Mutations in a nanobody directed at the MmcQ-like protein of Pedobacter

Target, the MmcQ-like protein: MITAAWIESVCLDFEGVTEHPHFDKKAFKFKNRIFATLDFERGKLSIKLSEIDQSVFCDFQPEKIYRANGAWGKQGWTIFAFNTLKSAMLIDALTLGYVMISQNKNKLS

Starting nanobody (VHH), numbered sequentially rather than by an antibody scheme: QVQLVETGGGLVQPGGSLRLSCTASGFTSSFRLMTWYRQAPGKQRELVAVILSRNGSTNYTDSVRGRFTISRDNTKNMVYLQMNSLKPEDTAVYYCNVAGNISWGQGTQVTVSS

Predicted structure:
């Protein structure tokens, strides 16, 4: 069983990541950009992923991994109901979100 | 740029043991999380074990839990994988990695065969 505390520790073990309050959740930033938020109370982790990665994860376990509502989902925010997911999947998803925000193009979007 | 060198693989009989080593270099700040993955022929690469530097927490894929032990030398950014009670199903190329890095080393071949 994966706990929110474990996920918090994993996020902080990525180089350059800091933790910040974000409404009723915790946000994880790299280079001052949020790539993940963690809802301790509801047991949900949200990660900003590319469209392709979002589709892959959502297709793999749609009951546990799904797009955020509305425009957030279209921007790549993907919700993981993590307590029954495997640690390997969560580490892979977090890595992809982290790498995506670290690979800034010349265009800002 | 991160460089990863895996060593310690080889041919071993079922029930045998191997100890894999990984040296990670080419970075300027502390690494935190270190991993072992493996890839068998025709299969996707899968996470085997993870160790966090912040609190030393470990986790394992179910098929290796109780048989494999991940450990690290935080002062040298080295990670190890002690593999006991090896099975033919453990045959794969083993790769180490560090959090946030998507590049891979050449890996080390582990072959478990009678």
């Amino acid at each position: 069983m994966i706990t929110a505390a474990w996920i918090e520790s994993v996020c902080l073990d990525f180089e350059g990541v800091t933790e910040h309050p974000h409404f009723d959740k915790k946000a994880f930033k790299f280079k001052n950009r949020i790539f993940a938020t963690l809802d301790f109370e509801r047991g949900k982790l949200s990660i900003k992923l590319s469209e392709i990665d979002q589709s892959v994860f959502c297709d793999f376990q749609p009951e546990k991994i799904y797009r955020a509502n509305g425009a957030w989902g279209k921007q790549g925010w993907t919700i993981f109901a993590f307590n029954t997911l495997k640690s390997a999947m969560l580490i892979d998803a977090l890595t992809l979100g982290y790498v995506m925000i670290s690979q800034n193009k010349n265009k800002l979007s | 740029q991160v460089q990863l060198v895996e060593t310690g693989g080889g041919l071993v009989q079922p029930g045998g043991s191997l100890r894999l080593s990984c040296t990670a270099s080419g970075f300027t700040s502390s690494f935190r999380l270190m991993t072992w993955y493996r890839q068998a022929p025709g299969k996707q690469r899968e996470l085997v074990a993870v160790i966090l530097s912040r609190n030393g927490s470990t986790n394992y894929t179910d098929s290796v839990r109780g048989r494999f032990t991940i450990s690290r030398d935080n002062t040298k950014n080295m990670v190890y994988l002690q593999m006991n009670s090896l099975k033919p199903e453990d045959t794969a190329v083993y790769y180490c990695n560090v959090a946030g890095n998507i590049s891979w080393g050449q890996g080390t071949q582990v072959t478990v065969s009678s």

The site is mostly helical. Binder CDR1 and CDR2 meet the target between Ser9 and Glu15, while CDR3 reaches target Phe14 and Val99. Binder Leu47 and Val50 rest on target Ala88 and Ile91, and binder Tyr37 hydrogen-bonds to target Asp92. All structures and binding effects here, however plausible, are computed rather than measured.

Design 1 carries L33A+A99V+G100A. Binder Leu33 lies against target Val10 and Asp13, its backbone hydrogen-bonding to the latter; Ala99 contacts target Phe14, and Gly100 grazes target Phe14, Thr95, Tyr98 and Val99. The predicted effect is negative. No reliable pose emerges, so contacts cannot explain the loss.

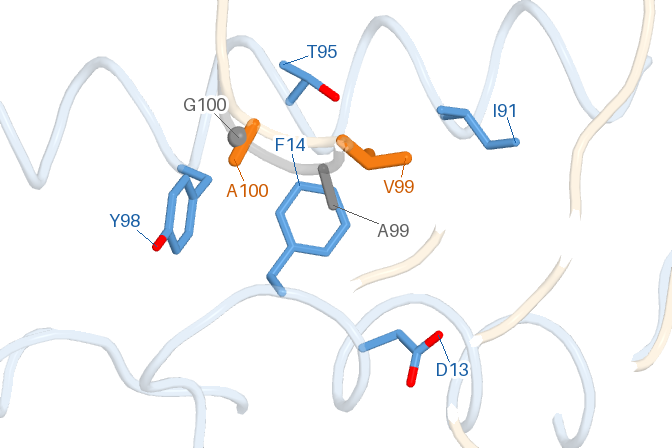
A99V+G100A overlaid on the earlier pose near target Phe14 and Thr95, with old side chains gray, new ones orange and target residues blue. Each close-up shows one of several predicted models, with close polar atoms joined by dashes; a bond that most other predictions lack is treated as absent in the text.

Design 2 introduces S53A+I102L. The backbone of binder Ser53 hydrogen-bonds to target Asp13, and Ile102 contacts target Val99. The pair is predicted to improve binding and is carried forward. Both contacts persist: the backbone bond needs no serine hydroxyl, and leucine may fit the target valine better, though neither mutation is isolated.

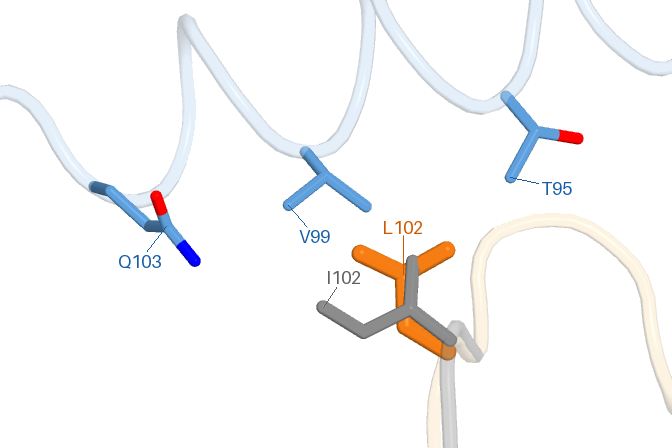
I102L beside target Thr95, Val99 and Gln103.

Design 3 adds L33A+L52I+L102Q. Binder Leu33 covers target Val10 and Asp13, Leu52 meets target Ser9 and Val10, and Leu102 meets target Val99. The result is a large predicted loss, without a dependable pose. Shrinking one nonpolar contact and making another polar could both contribute.

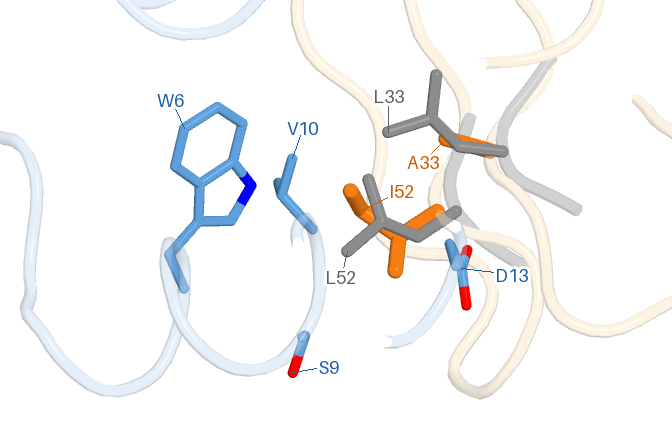
L33A+L52I overlaid on the earlier pose near target Ser9, Val10 and Asp13.

Design 4 combines F27W+L33V. Binder Phe27 has no lasting target contact, whereas Leu33 sits on target Val10 and Asp13. Predicted binding is much weaker, and the placement is uncertain. Valine may be too short here, but the bulky tryptophan could also disturb CDR1.

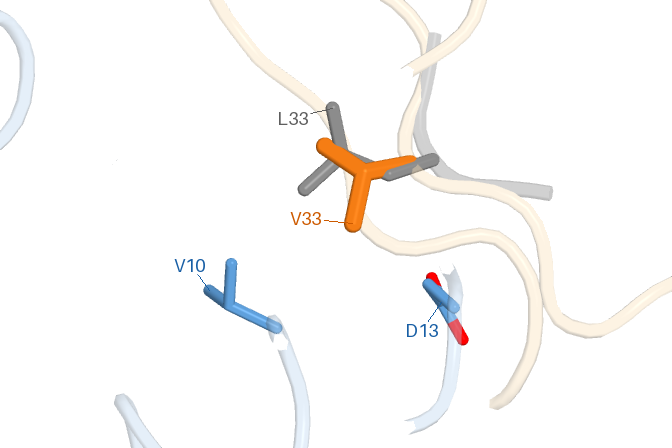
L33V overlaid on the earlier pose near target Val10 and Asp13.

Design 5, L33A+L52N, replaces the two binder leucines that share target Val10. It is computed to be highly unfavorable. No convincing complex forms, perhaps because alanine and polar asparagine leave that valine poorly covered.

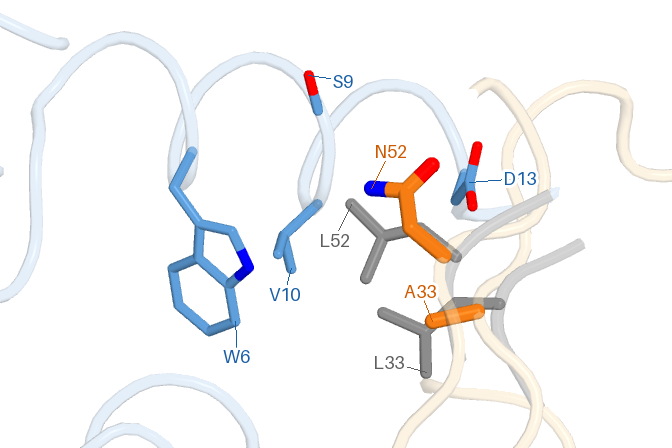
L33A+L52N overlaid on the earlier pose near target Ser9, Val10 and Asp13.

Design 6 makes R54K, where the binder arginine leans on target Leu12. This is predicted to impair binding severely, and the pose is unresolved. Since lysine keeps the charge, arginine's reach or flat guanidinium group probably matters.

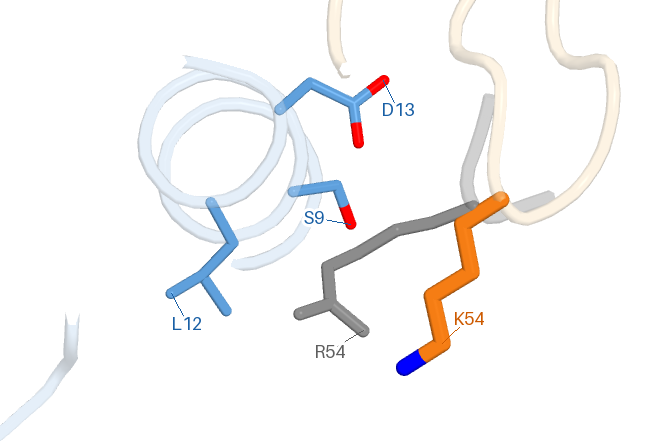
R54K overlaid on the earlier pose near target Leu12 and Asp13.

Design 7 tests L33A alone, at the contact with target Val10 and Asp13. The predicted effect is negative, with no reliable pose. Alanine could still make backbone hydrogen bonds, so lost side-chain packing is the likely cause. The larger losses in designs 3 and 5 suggest that their other mutations add a cost.

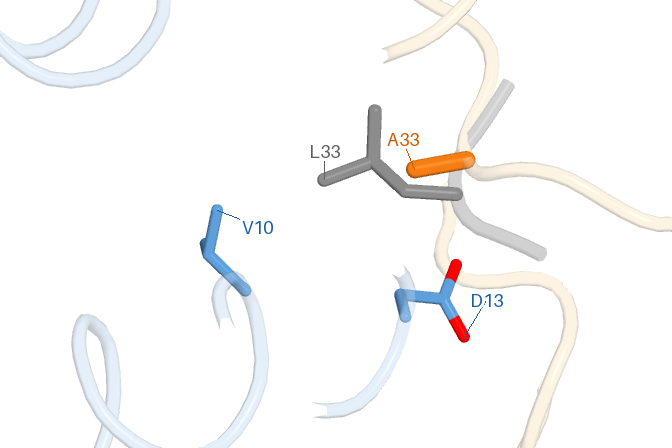
L33A beside target Val10 and Asp13.

Design 8, still built on design 2, carries F31K+L52V+A99I. Binder Phe31 skims target Asp13, Leu52 contacts target Ser9 and Val10, and Ala99 contacts target Phe14. A large predicted gain makes this the best design so far. Binder Lys31 stays peripheral, Val52 keeps only target Ser9, and Ile99 spans target Asp13 and Phe14. Binder Arg54 gains a hydrogen bond to the target Leu12 backbone and a salt bridge to target Asp13, while binder Leu33 loses its backbone-to-backbone bond with that aspartate. Fuller packing at position 99 is a plausible reason, but credit belongs to the three mutations together.

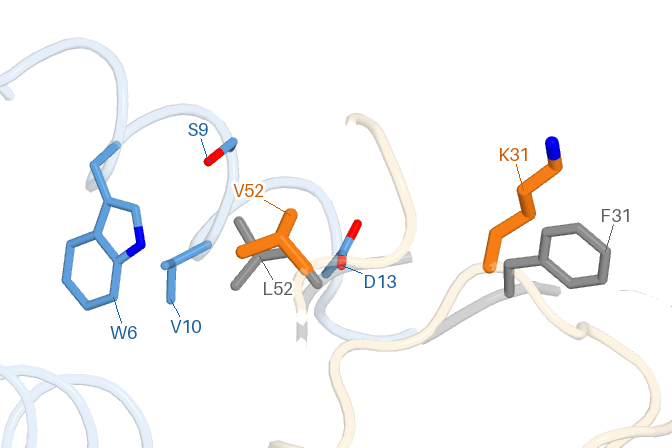
F31K+L52V beside target Ser9, Val10 and Asp13.

Design 9 makes R32K. Binder Arg32 lies against target Glu15 and forms a salt bridge with it. The mutation is computed to be unfavorable. Lysine retains both interactions, so the contacts do not explain the difference.

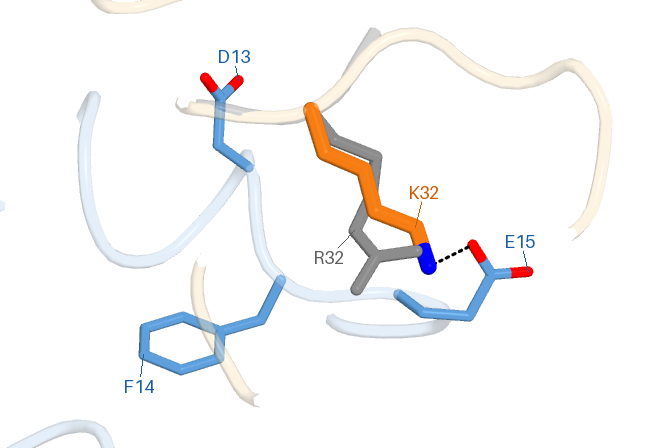
R32K beside target Asp13, Phe14 and Glu15.

Design 10 introduces I99F, where the binder isoleucine touches target Asp13 and Phe14. Predicted binding is far weaker. The ring contacts target Val10, Phe14 and Ile91 but leaves target Asp13, which also loses its salt bridge to binder Arg54. Phenylalanine may be too bulky, shifting neighboring contacts even as it reaches more residues.

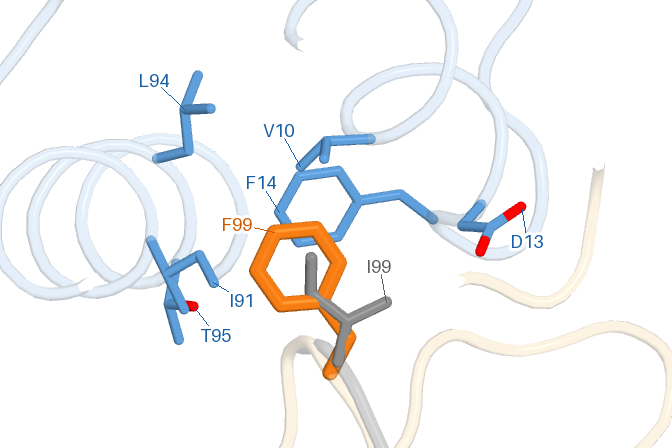
I99F among target Val10, Asp13, Phe14 and Ile91.

Design 11 combines L33V+I99N. Both original residues touch target Asp13, with Leu33 also on target Val10 and Ile99 on target Phe14. The predicted effect is strongly negative. Binder Val33 keeps its packing partners but lacks the backbone hydrogen bond, and Asn99 bonds to the target Asp13 backbone while touching target Phe14. Binder Val52, Asn55 and Gly100 gain contacts with target Trp6, Ser9 and Thr95, respectively, and binder Arg32 stops packing against target Glu15. The new hydrogen bonds apparently cannot compensate for reduced nonpolar bulk.

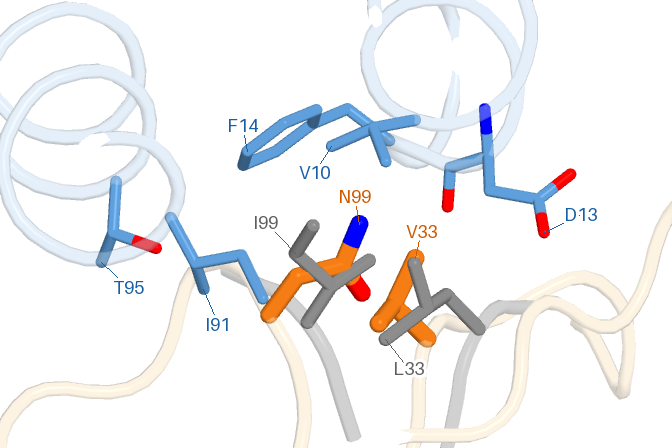
L33V+I99N beside target Val10, Asp13 and Phe14.

Design 12 carries L33S+V50W+G100V. Binder Leu33 contacts target Val10 and Asp13, Val50 meets target Ile91, and Gly100 brushes the surface around target Thr95. There is a large predicted loss and no trustworthy pose. Serine probably sacrifices packing, while the two enlarged residues may crowd the interface.

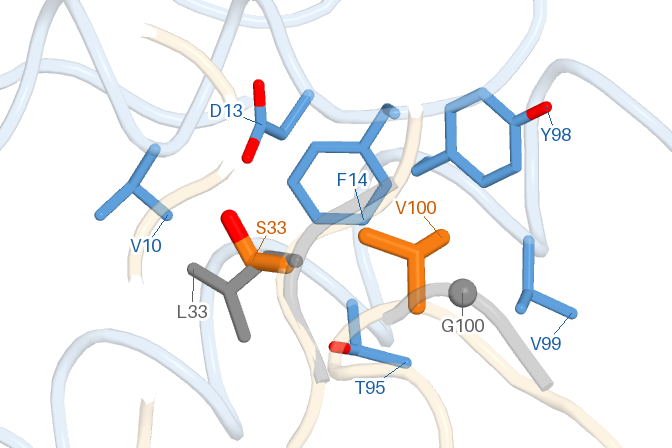
L33S+G100V overlaid on the earlier pose near target Val10, Asp13 and Thr95.

Design 13 introduces L33I+S57R+N59H. Besides the Leu33 contact with target Val10 and Asp13, binder Ser57 grazes target Trp6 and Asn59 rests on target Ser87. The set is computed to be very unfavorable. With the pose undefined, the loss cannot be assigned to isoleucine's different branching or to either CDR2 mutation.

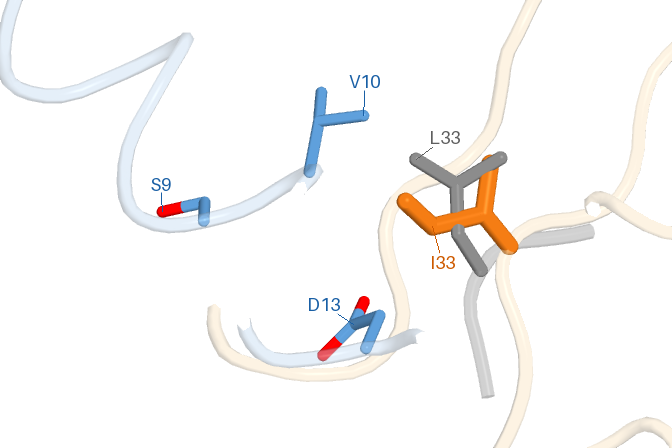
L33I beside target Ser9, Val10 and Asp13.

Design 14 applies N55D to design 8, whose Asn55 only brushes target Ser9. It is predicted to improve binding greatly and becomes the best design so far. Binder Asp55 now sits against target Ser9, Arg32 gains contact with target Phe14, and Asn59 hydrogen-bonds to target Ser87, although binder Arg54 loses its salt bridge to target Asp13. Aspartate resembles asparagine in size, so its charge or hydrogen-bond accepting character may help the loop settle.

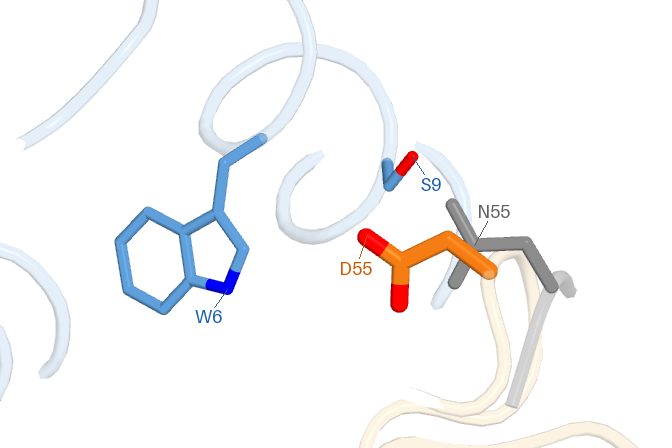
N55D beside target Trp6 and Ser9.

Design 15 makes D55S at that same contact with target Ser9. Predicted binding is weaker. Serine, like asparagine before it, makes only glancing contact, which supports a role for the carboxylate.

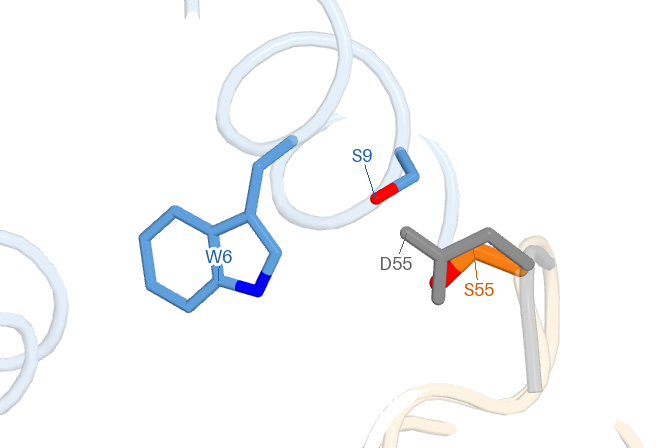
D55S beside target Trp6 and Ser9.

Design 16 introduces R32L, where the binder arginine lies along target Phe14 and Glu15. The predicted effect is strongly negative, and no clear pose remains. Leucine lacks a positive charge to complement the glutamate, but the loss with lysine suggests that arginine's length and shape also count.

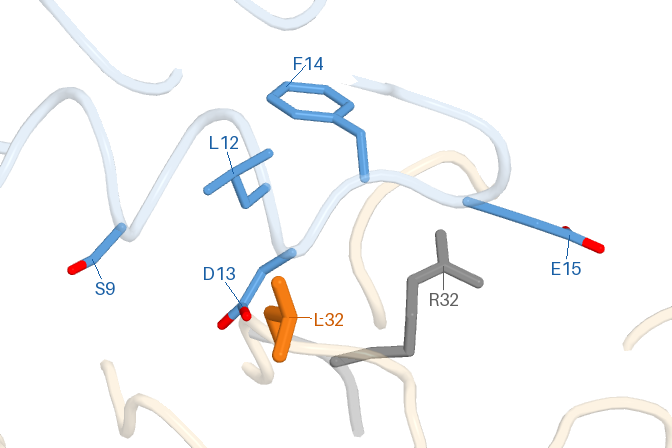
R32L overlaid on the earlier pose near target Phe14 and Glu15.

Design 17 carries L33N+R54F+N59S. Binder Leu33 covers target Val10 and Asp13, and Arg54 covers target Ser9 and Leu12; both backbones bond to target Asp13. Binder Asn59 hydrogen-bonds to target Ser87. The combination is predicted to impair binding greatly and yields no reliable complex. It plausibly disrupts several contacts at once, and their shares cannot be separated.

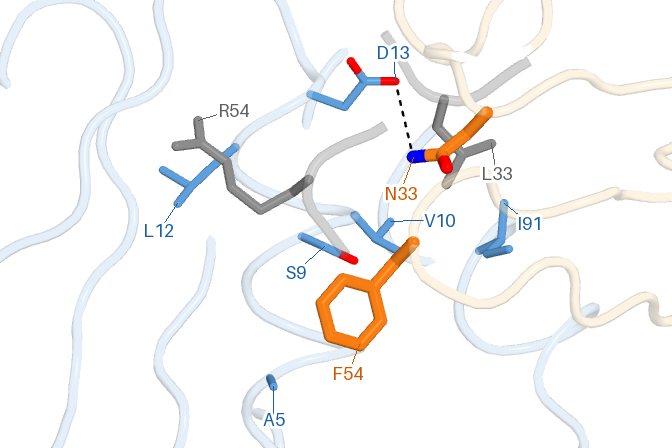
L33N+R54F beside target Ser9, Val10, Leu12 and Asp13.

Design 14 is the best overall, combining F31K+L52V+S53A+N55D+A99I+I102L. Its interface is modelled with confidence, and its predicted binding is much stronger than that of the starting nanobody.

Final sequence: QVQLVETGGGLVQPGGSLRLSCTASGFTSSKRLMTWYRQAPGKQRELVAVIVARDGSTNYTDSVRGRFTISRDNTKNMVYLQMNSLKPEDTAVYYCNVIGNLSWGQGTQVTVSS

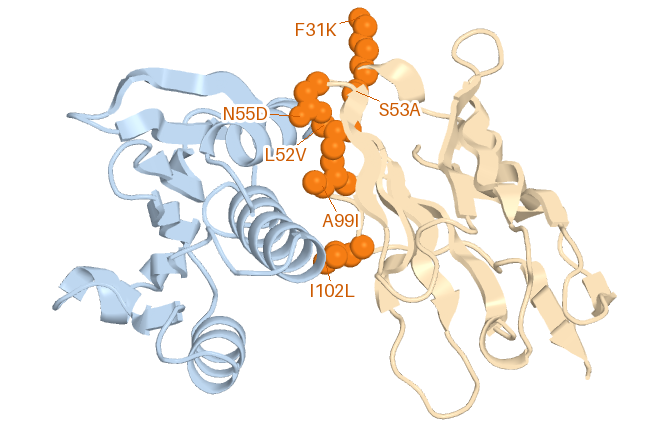
The final complex, with the target pale blue, the binder pale orange and side chains that differ from the start as orange spheres.

The predictions favor a binder that surrounds target Asp13 with backbone hydrogen bonds from positions 33, 53 and 54, and covers target Val10 and Phe14 with well-sized aliphatic side chains: leucine at 33 and isoleucine at 99. They prefer arginine at 32 beside target Glu15, arginine at 54 on target Leu12, and aspartate at 55 against target Ser9. Nonpolar binder Leu47, Val50, Val52 and Leu102, with hydrogen bonds from binder Tyr37 and Asn59, complete the modelled interface, though none is tested alone. The predictions disfavor lysine in place of either arginine, leucine at 32, asparagine or serine at 55, and phenylalanine or possibly a polar residue at 99. They also argue for keeping binder Leu33, since every design that replaces it shows a predicted loss, although only alanine is tested in isolation.